Mutating a minibinder against a bacterial YdhG-like protein

The target was a bacterial YdhG-like domain-containing protein.

Target sequence: MQSKATTVDQYLASLPEDRRAAISAVRDVILENLDANYAEGMQYGMIGYYVPHKVFPAGYHCAPKQPLPFASLASQKSHMAVYLMCVYGQPEQEKWFREAWAKTGKKLDMGKSCVRFKKLEDVALDVIGEAIRRVPAKAYIEHYESVIRPPAKKKAPGAAKKAPAAKKAPAAKKKPAAKKRA

Starting binder sequence: VDFSLDEILDDPFGVAFYLLHKVFSPSDPNYDAYYDFLKEFVRIYNAKNENFELRLKFRDDGSMYLSMEPRQ

Modelled complex:
Amino acid sequence: MQSKATTVDQYLASLPEDRRAAISAVRDVILENLDANYAEGMQYGMIGYYVPHKVFPAGYHCAPKQPLPFASLASQKSHMAVYLMCVYGQPEQEKWFREAWAKTGKKLDMGKSCVRFKKLEDVALDVIGEAIRRVPAKAYIEHYESVIRPPAKKKAPGAAKKAPAAKKAPAAKKKPAAKKRA
Amino acid sequence: VDFSLDEILDDPFGVAFYLLHKVFSPSDPNYDAYYDFLKEFVRIYNAKNENFELRLKFRDDGSMYLSMEPRQ
């Protein structure tokens, strides 16, 4: 769940004791392995690990005032999760991650963007730590820039669609001001 | 897009965060299907999330993406 907490300590204090203990243990592993050019803080209502604007001034493509997310850690309704942008979408990293986890003999509950767990003993902590350590900020930024495109300054030949033939008028698409658009 | 309803309901933020990290090109043969899915996902997410909302946005070349913003 996305929290209103403004600090990581406030977020942790809001958790039930068993969730706080497990999240804190994973947090410690992340912090021990985090490249110095990343930072920790609340982001999107969760514990975030991100590339600060002083390192990557462009920020997140969808919200430039947000620093570029790298990983996140949260207690969700039915489970806890580590969100690993540093692994997902990178085939070599994902292959390594799955193989390393299998070697521990622990079961892996991995979605498209996260590892889910219900108990700390289900987590291959050393694999999490190595996944974080393997991706310094410079490499992550280079990968991120390679998978997104900068906004076009003018129309390309073959004019791209602004949106499919939706039920709404095209002019509303440029300034949807109305968050009520489909 | 290969999310089940159970995945969306169990971890809507995980689905949202995955989608936030992507840009969907109009040259993709699945572009229209992505548009329909993203519209519906935004509706479902925003109906249940009190603190943040998703918005579907477009670049000038027609590429689409989501943004996540704190609610006022």

All structures here were computed, and each mutation's effect was inferred from those predictions rather than measured.

The first mutant put phenylalanine in place of the binder's His21 and lysine in place of Asp61. His21, in the second helix, had hydrogen-bonded to the target's Tyr60 and Tyr140, while Asp61 had no steady contact. The pair was predicted to be severely damaging, so the starting design remained the current lead. Phenylalanine still packed against the target's Met85 and Tyr144, but its ring cannot make histidine's hydrogen bonds, a likely source of the cost.

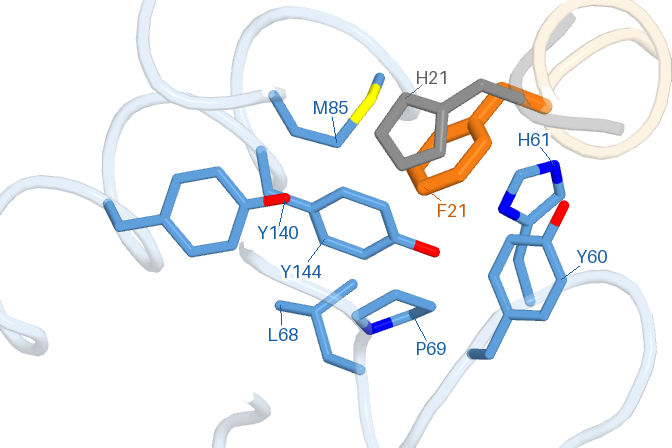
Phenylalanine in place of His21 near the target's Tyr60, Met85, Tyr140 and Tyr144, with the old side chain gray, the new one orange and target residues blue. In every panel, a dashed line is a polar contact in that particular model; some don't hold up in repeat predictions, and the text doesn't count them.

Next came leucine in place of Phe13 and phenylalanine in place of Tyr45. Phe13 had rested on the target's Gln2, Tyr44, Met46 and Tyr83, and Tyr45 had hydrogen-bonded to that same glutamine. This combination was predicted to be damaging. Leucine no longer reached the target's tyrosines, and the hydrogen bond disappeared with the hydroxyl at position 45. Either loss could have mattered.

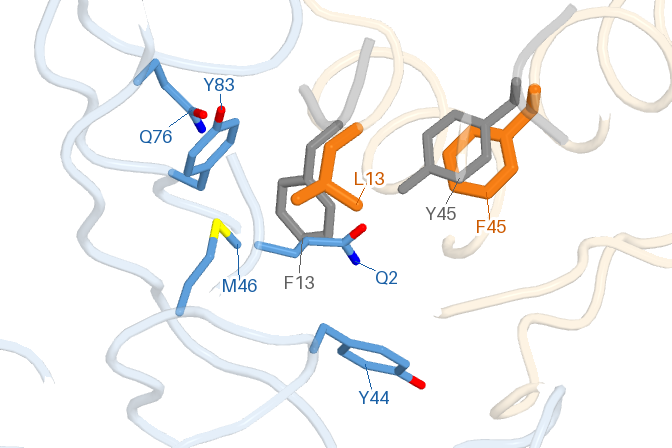
Leucine in place of Phe13 and phenylalanine in place of Tyr45, with the target's Gln2, Tyr44, Met46 and Tyr83.

Another mutant carried leucine in place of Phe3, serine in place of Asn49 and phenylalanine in place of Leu66. The original residues had, respectively, leaned on the target's Lys112, hydrogen-bonded to its Gln2 and grazed its Cys62. Together the mutations were predicted to be damaging. The lysine contact survived, but serine, perhaps too short, only brushed the glutamine.

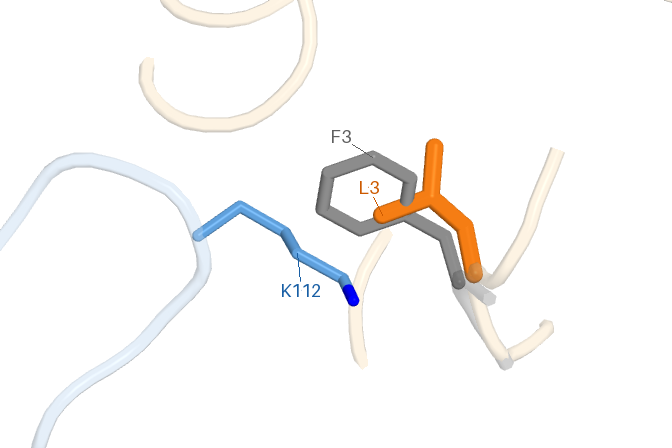
Leucine in place of Phe3, with the target's Lys112.

Leucine in place of Asp10 came with glutamine in place of Asp60 and phenylalanine in place of Met68. Both aspartates had been marginal to the interface, while Met68 lay against the target's Tyr44. The prediction was that this set would be damaging. Leu10 met the target's Arg116 and Phe68 added its Gln2, so new packing did not ensure improvement. Removing acids opposite a lysine-rich target may have contributed.

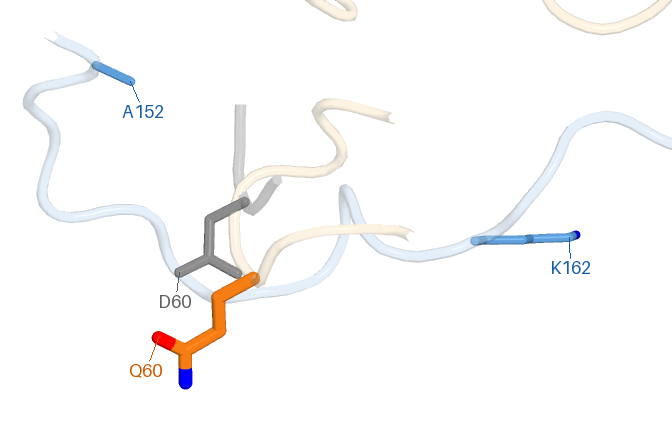
Glutamine in place of Asp60, with the target's Ala152 and Lys162.

Then came threonine in place of Tyr31, which had skimmed the target's Pro164, and glutamate in place of Arg59, which had lightly touched its His61 and the stretch from Ile148 to Pro151. These were predicted to be tolerated, though the current lead stayed unchanged. Neither new residue held a steady contact, suggesting that those glancing touches had counted for little.

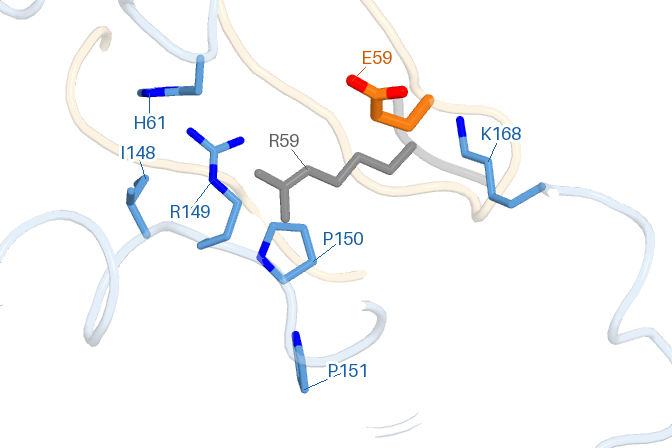
Glutamate in place of Arg59, with the target's His61 and Ile148 through Pro151.

The following mutant had proline in place of Phe13 and isoleucine in place of Leu20, both in the second helix. Phe13 had covered the patch around the target's Tyr44 and Met46, while Leu20 had packed on the target's Tyr44 and Tyr60. The result was predicted to be highly damaging. Proline gave up most of its patch, isoleucine lost the Tyr60 packing, and the binder's His21 lost its bond to the target's Tyr140. Proline and beta-branched residues can both unsettle a helix, which may have happened here.

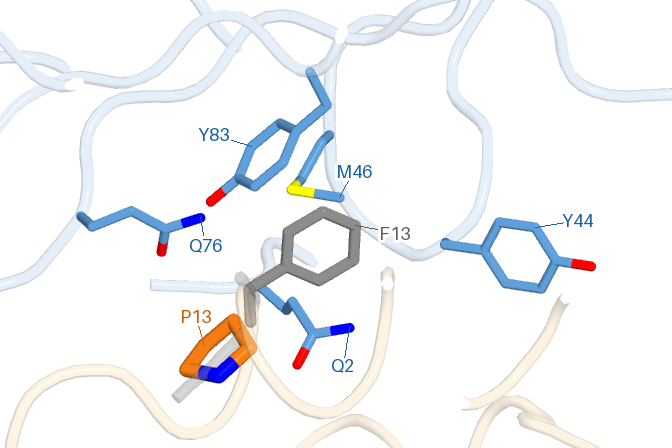
Proline in place of Phe13, with the target's Gln2, Tyr44, Met46, Gln76 and Tyr83.

Phenylalanine in place of Lys22 was combined with leucine in place of Glu53 and of Asp61. Of the old residues, only Lys22 had even grazed the target, at its His61. This trio was predicted to be damaging. The new hydrophobic groups found almost nothing to pack against, and although the binder shifted, the contacts offered no clear explanation.

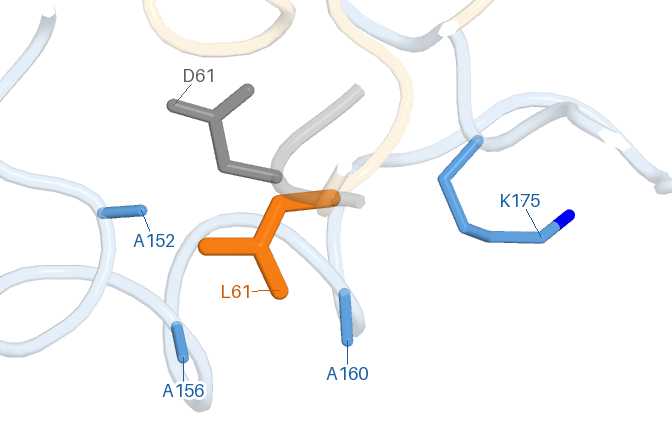
Leucine in place of Asp61, with the target's Ala152, Ala156, Ala160 and Lys175.

Tyrosine went in place of His21, the hydrogen-bonding partner of the target's Tyr60 and Tyr140, and in place of Phe52, which sat on the target's Gln2, Tyr44 and Gly45. The mutant was predicted to be severely damaging. Tyr21 made neither of histidine's side-chain bonds and lost the target's Met85, while Tyr52 lost the glycine contact. A hydroxyl on a larger ring apparently could not reproduce histidine's geometry.

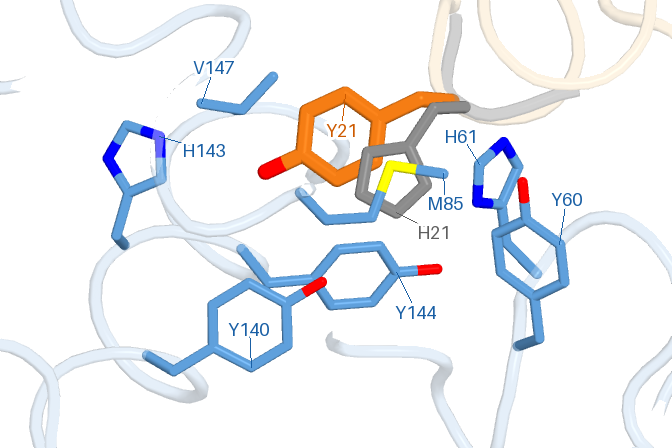
Tyrosine in place of His21, with the target's Tyr60, Met85, Tyr140 and Tyr144.

Serine in place of Leu20 was paired with glutamate in place of Gly62. The leucine had lain against the target's Tyr44 and Tyr60, and the glycine had no steady partner. This too was predicted to be severely damaging. The binder could not be placed with confidence, so no new contacts could be read. Lost hydrophobic bulk, or strain where the glycine had been, were possible causes.

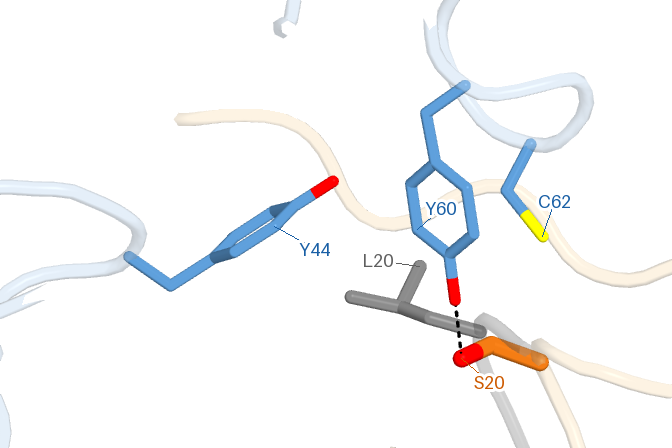
Serine in place of Leu20, with the target's Tyr44, Tyr60 and Cys62.

The next mutant had phenylalanine in place of both Tyr18 and His21. Tyr18 had hydrogen-bonded to the target's Tyr88, and His21 to its Tyr60 and Tyr140. The mutations were predicted to be very damaging. Both rings still packed, but their side-chain hydrogen bonds were gone. Tyr18 had also lost its bond in the tolerated mutant, making histidine the likelier source of the cost.

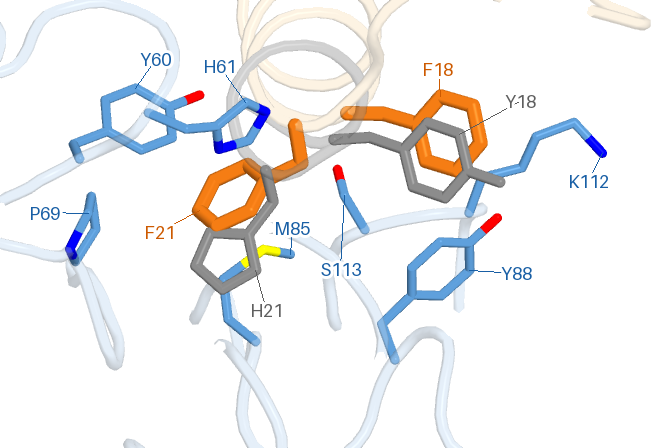
Phenylalanine in place of Tyr18 and His21, with the target's Tyr60, Met85, Tyr88 and Lys112.

On the binder's strands came tyrosine in place of Phe58, which had no steady target contact, and phenylalanine in place of Leu66, which just reached the target's Cys62. The prediction marked this pair as damaging. Neither gained a contact, so the reason was unclear, although a bulkier residue 66 might have disturbed the binder's own packing.

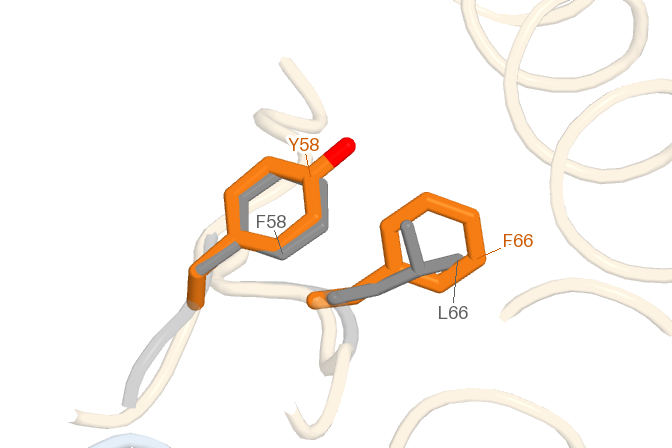
Tyrosine in place of Phe58 and phenylalanine in place of Leu66, with the old binder laid onto the new pose and no target residue close enough to draw.

Aspartate in place of Gly14 came with glutamate in place of Asn30. The glycine had made a backbone hydrogen bond to the target's Ser113, and the asparagine had no steady contact. The pair was predicted to be tolerated and was not carried forward. Asp14 hydrogen-bonded to the target's backbone from Lys112 to Cys114 and formed a salt bridge with its Arg116, a natural setting for a carboxylate. However, the binder's Tyr18 left the target's Tyr88, possibly offsetting the gain.

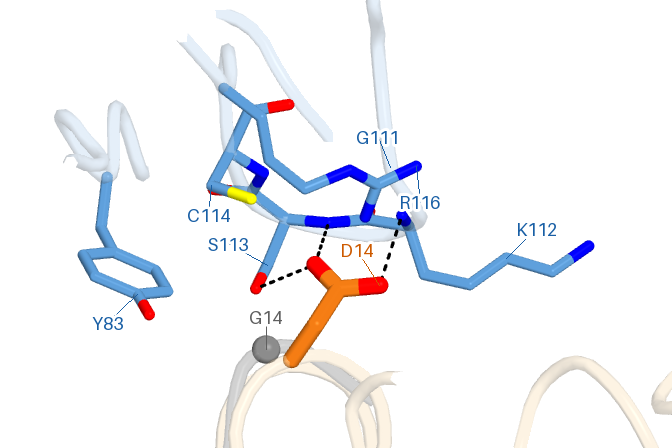
Aspartate in place of Gly14, with the target's Gly111 through Cys114 and Arg116.

Methionine in place of Leu20, the residue against the target's Tyr44 and Tyr60, was joined by tyrosine in place of Phe58, which had no steady partner. This mutant was predicted to be advantageous and became the current lead. Met20 packed on the target's Cys62 instead and kept the backbone bond to its His61, while Tyr58 reached its Lys167. Methionine's flexibility may have eased the fit, but neither mutation was tested alone.

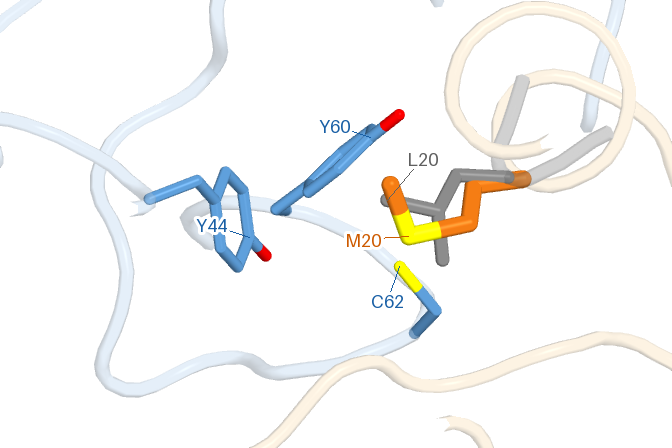
Methionine in place of Leu20, with the target's Tyr44, Tyr60 and Cys62.

That lead received leucine in place of Asn49, by now only brushing the target's Gln2, and phenylalanine in place of Tyr65, which rested on the target's Cys62. The mutations were predicted to be damaging. Phe65 added the target's His61, but Leu49 held no contact and the binder's Asn51 came away from the target's Lys4. The loop around position 49 may have preferred a polar residue there.

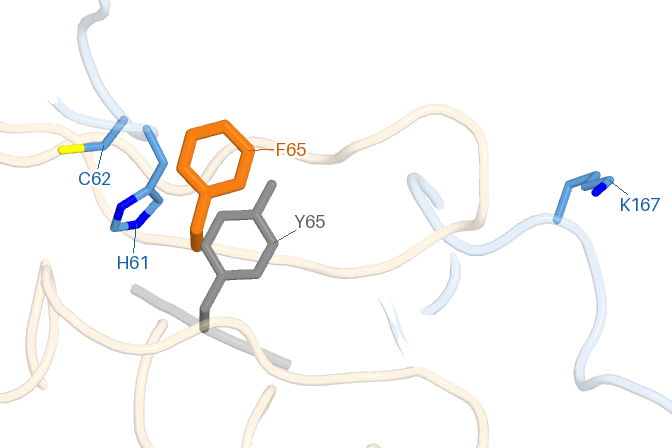
Phenylalanine in place of Tyr65, with the target's His61, Cys62 and Lys167.

Another mutant combined asparagine in place of Gly14, glycine in place of Met20 and phenylalanine in place of Tyr65. Gly14 had bonded to the target's Ser113, and the other two had packed on its Cys62. This set was predicted to be severely damaging. Asparagine bonded to the target's backbone without a salt bridge, and both Cys62 contacts vanished. Glycine at position 20, offering no side chain and poor helix stability, was a plausible culprit.

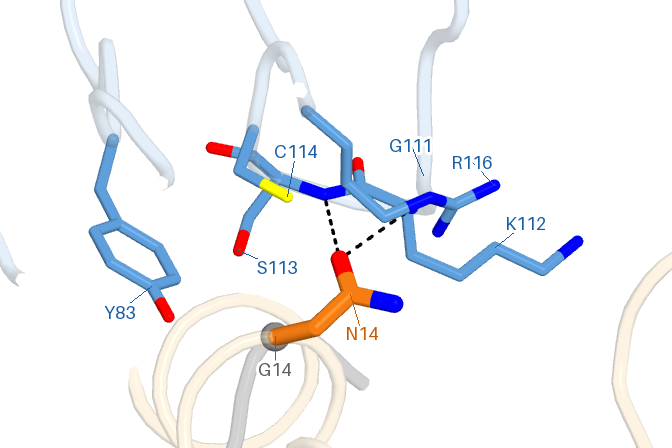
Asparagine in place of Gly14, with the target's Lys112, Ser113, Cys114 and Arg116.

Then came aspartate in place of Glu7, which had no steady contact, and methionine in place of Tyr65, a neighbor of the target's Cys62. Predicted to be advantageous, this mutant became the current lead. Asp7 stayed clear of the target, while Met65 packed on the target's His61 and Cys62, and the binder's Lys22 gained a backbone bond to that histidine. Phenylalanine had reached the same pair in a damaging mutant, so flexibility may have mattered more than reach, though its effect was not isolated.

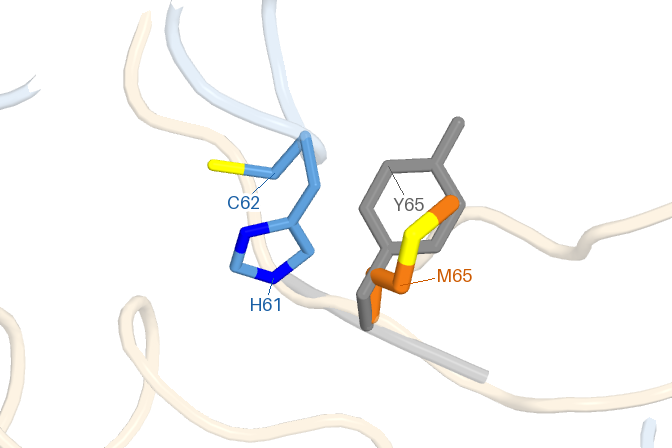
Methionine in place of Tyr65, with the old binder laid onto the new pose and the target's His61 and Cys62.

To this lead were added leucine in place of Phe13, aspartate in place of Gly14 and leucine in place of Asn51. The old residues had, respectively, covered the patch around the target's Tyr44, bonded to its Ser113, and touched its Gln2 and Lys4. The combination was predicted to be advantageous and was kept. Asp14 rebuilt its earlier network, and the binder's Asp11 joined it in pairing with the target's Arg116. Leu13 retained only the target's Gln2, but the binder's Phe17 took up the Tyr44 contact, and Leu51 packed on the target's Ser3 and Lys4. Leu13 and Asp14 had each appeared before without benefit, so their value probably depended on the surrounding mutations.

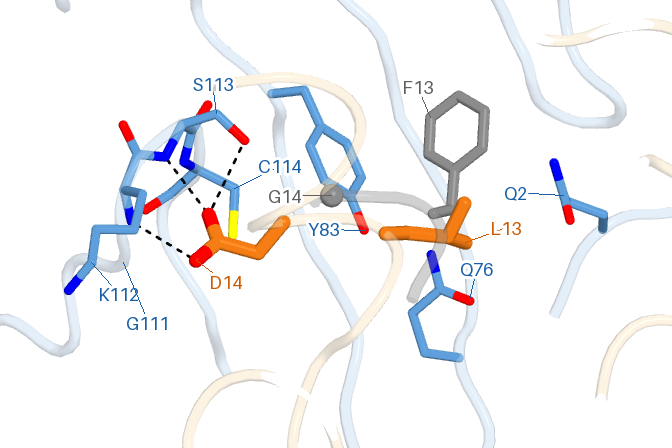
Leucine in place of Phe13 and aspartate in place of Gly14, with the target's Gln2, Tyr83 and Gly111 through Cys114.

That mutant was the best overall, with a confidently modelled interface, and was predicted to be far better than the start. It carried Asp7, Leu13, Asp14, Met20, Leu51, Tyr58 and Met65.

Final binder sequence: VDFSLDDILDDPLDVAFYLMHKVFSPSDPNYDAYYDFLKEFVRIYNAKNELFELRLKYRDDGSMMLSMEPRQ

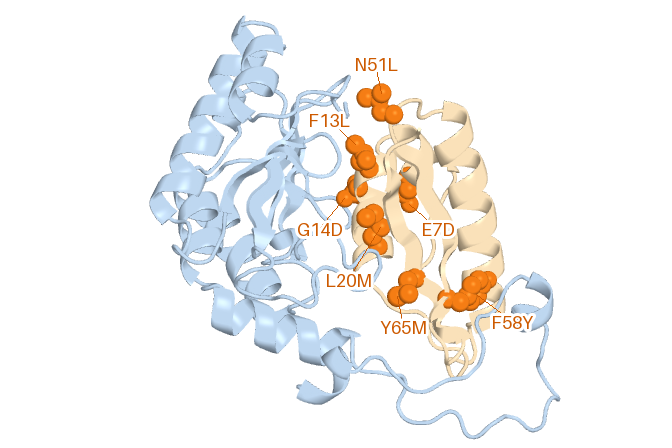
The whole final complex, with the target pale blue, the binder pale orange and side chains that differ from the start as orange spheres.

The predictions favored an interface carried by the binder's second helix. They favored Phe17 against the target's Tyr44, Met46, Tyr83 and Met85, a flexible hydrophobic residue at 20 against its Tyr44 and Tyr60, and His21 hydrogen-bonded to that Tyr60. Aspartates at 11 and 14 suited the target's Arg116 and nearby backbone, with leucine acceptable at 13 in that setting. Around the edges, the best model placed Met65 on the target's His61 and Cys62, and polar Tyr45 and Asn49, along with hydrophobic Leu51 and Phe52, on the target's N-terminal residues. Although mutations were always tested in groups, the predictions argued against larger rings at 21, small or beta-branched residues at 20, proline at 13, phenylalanine at 65 or 66, and exchanging charged residues for hydrophobic ones with nothing to pack against.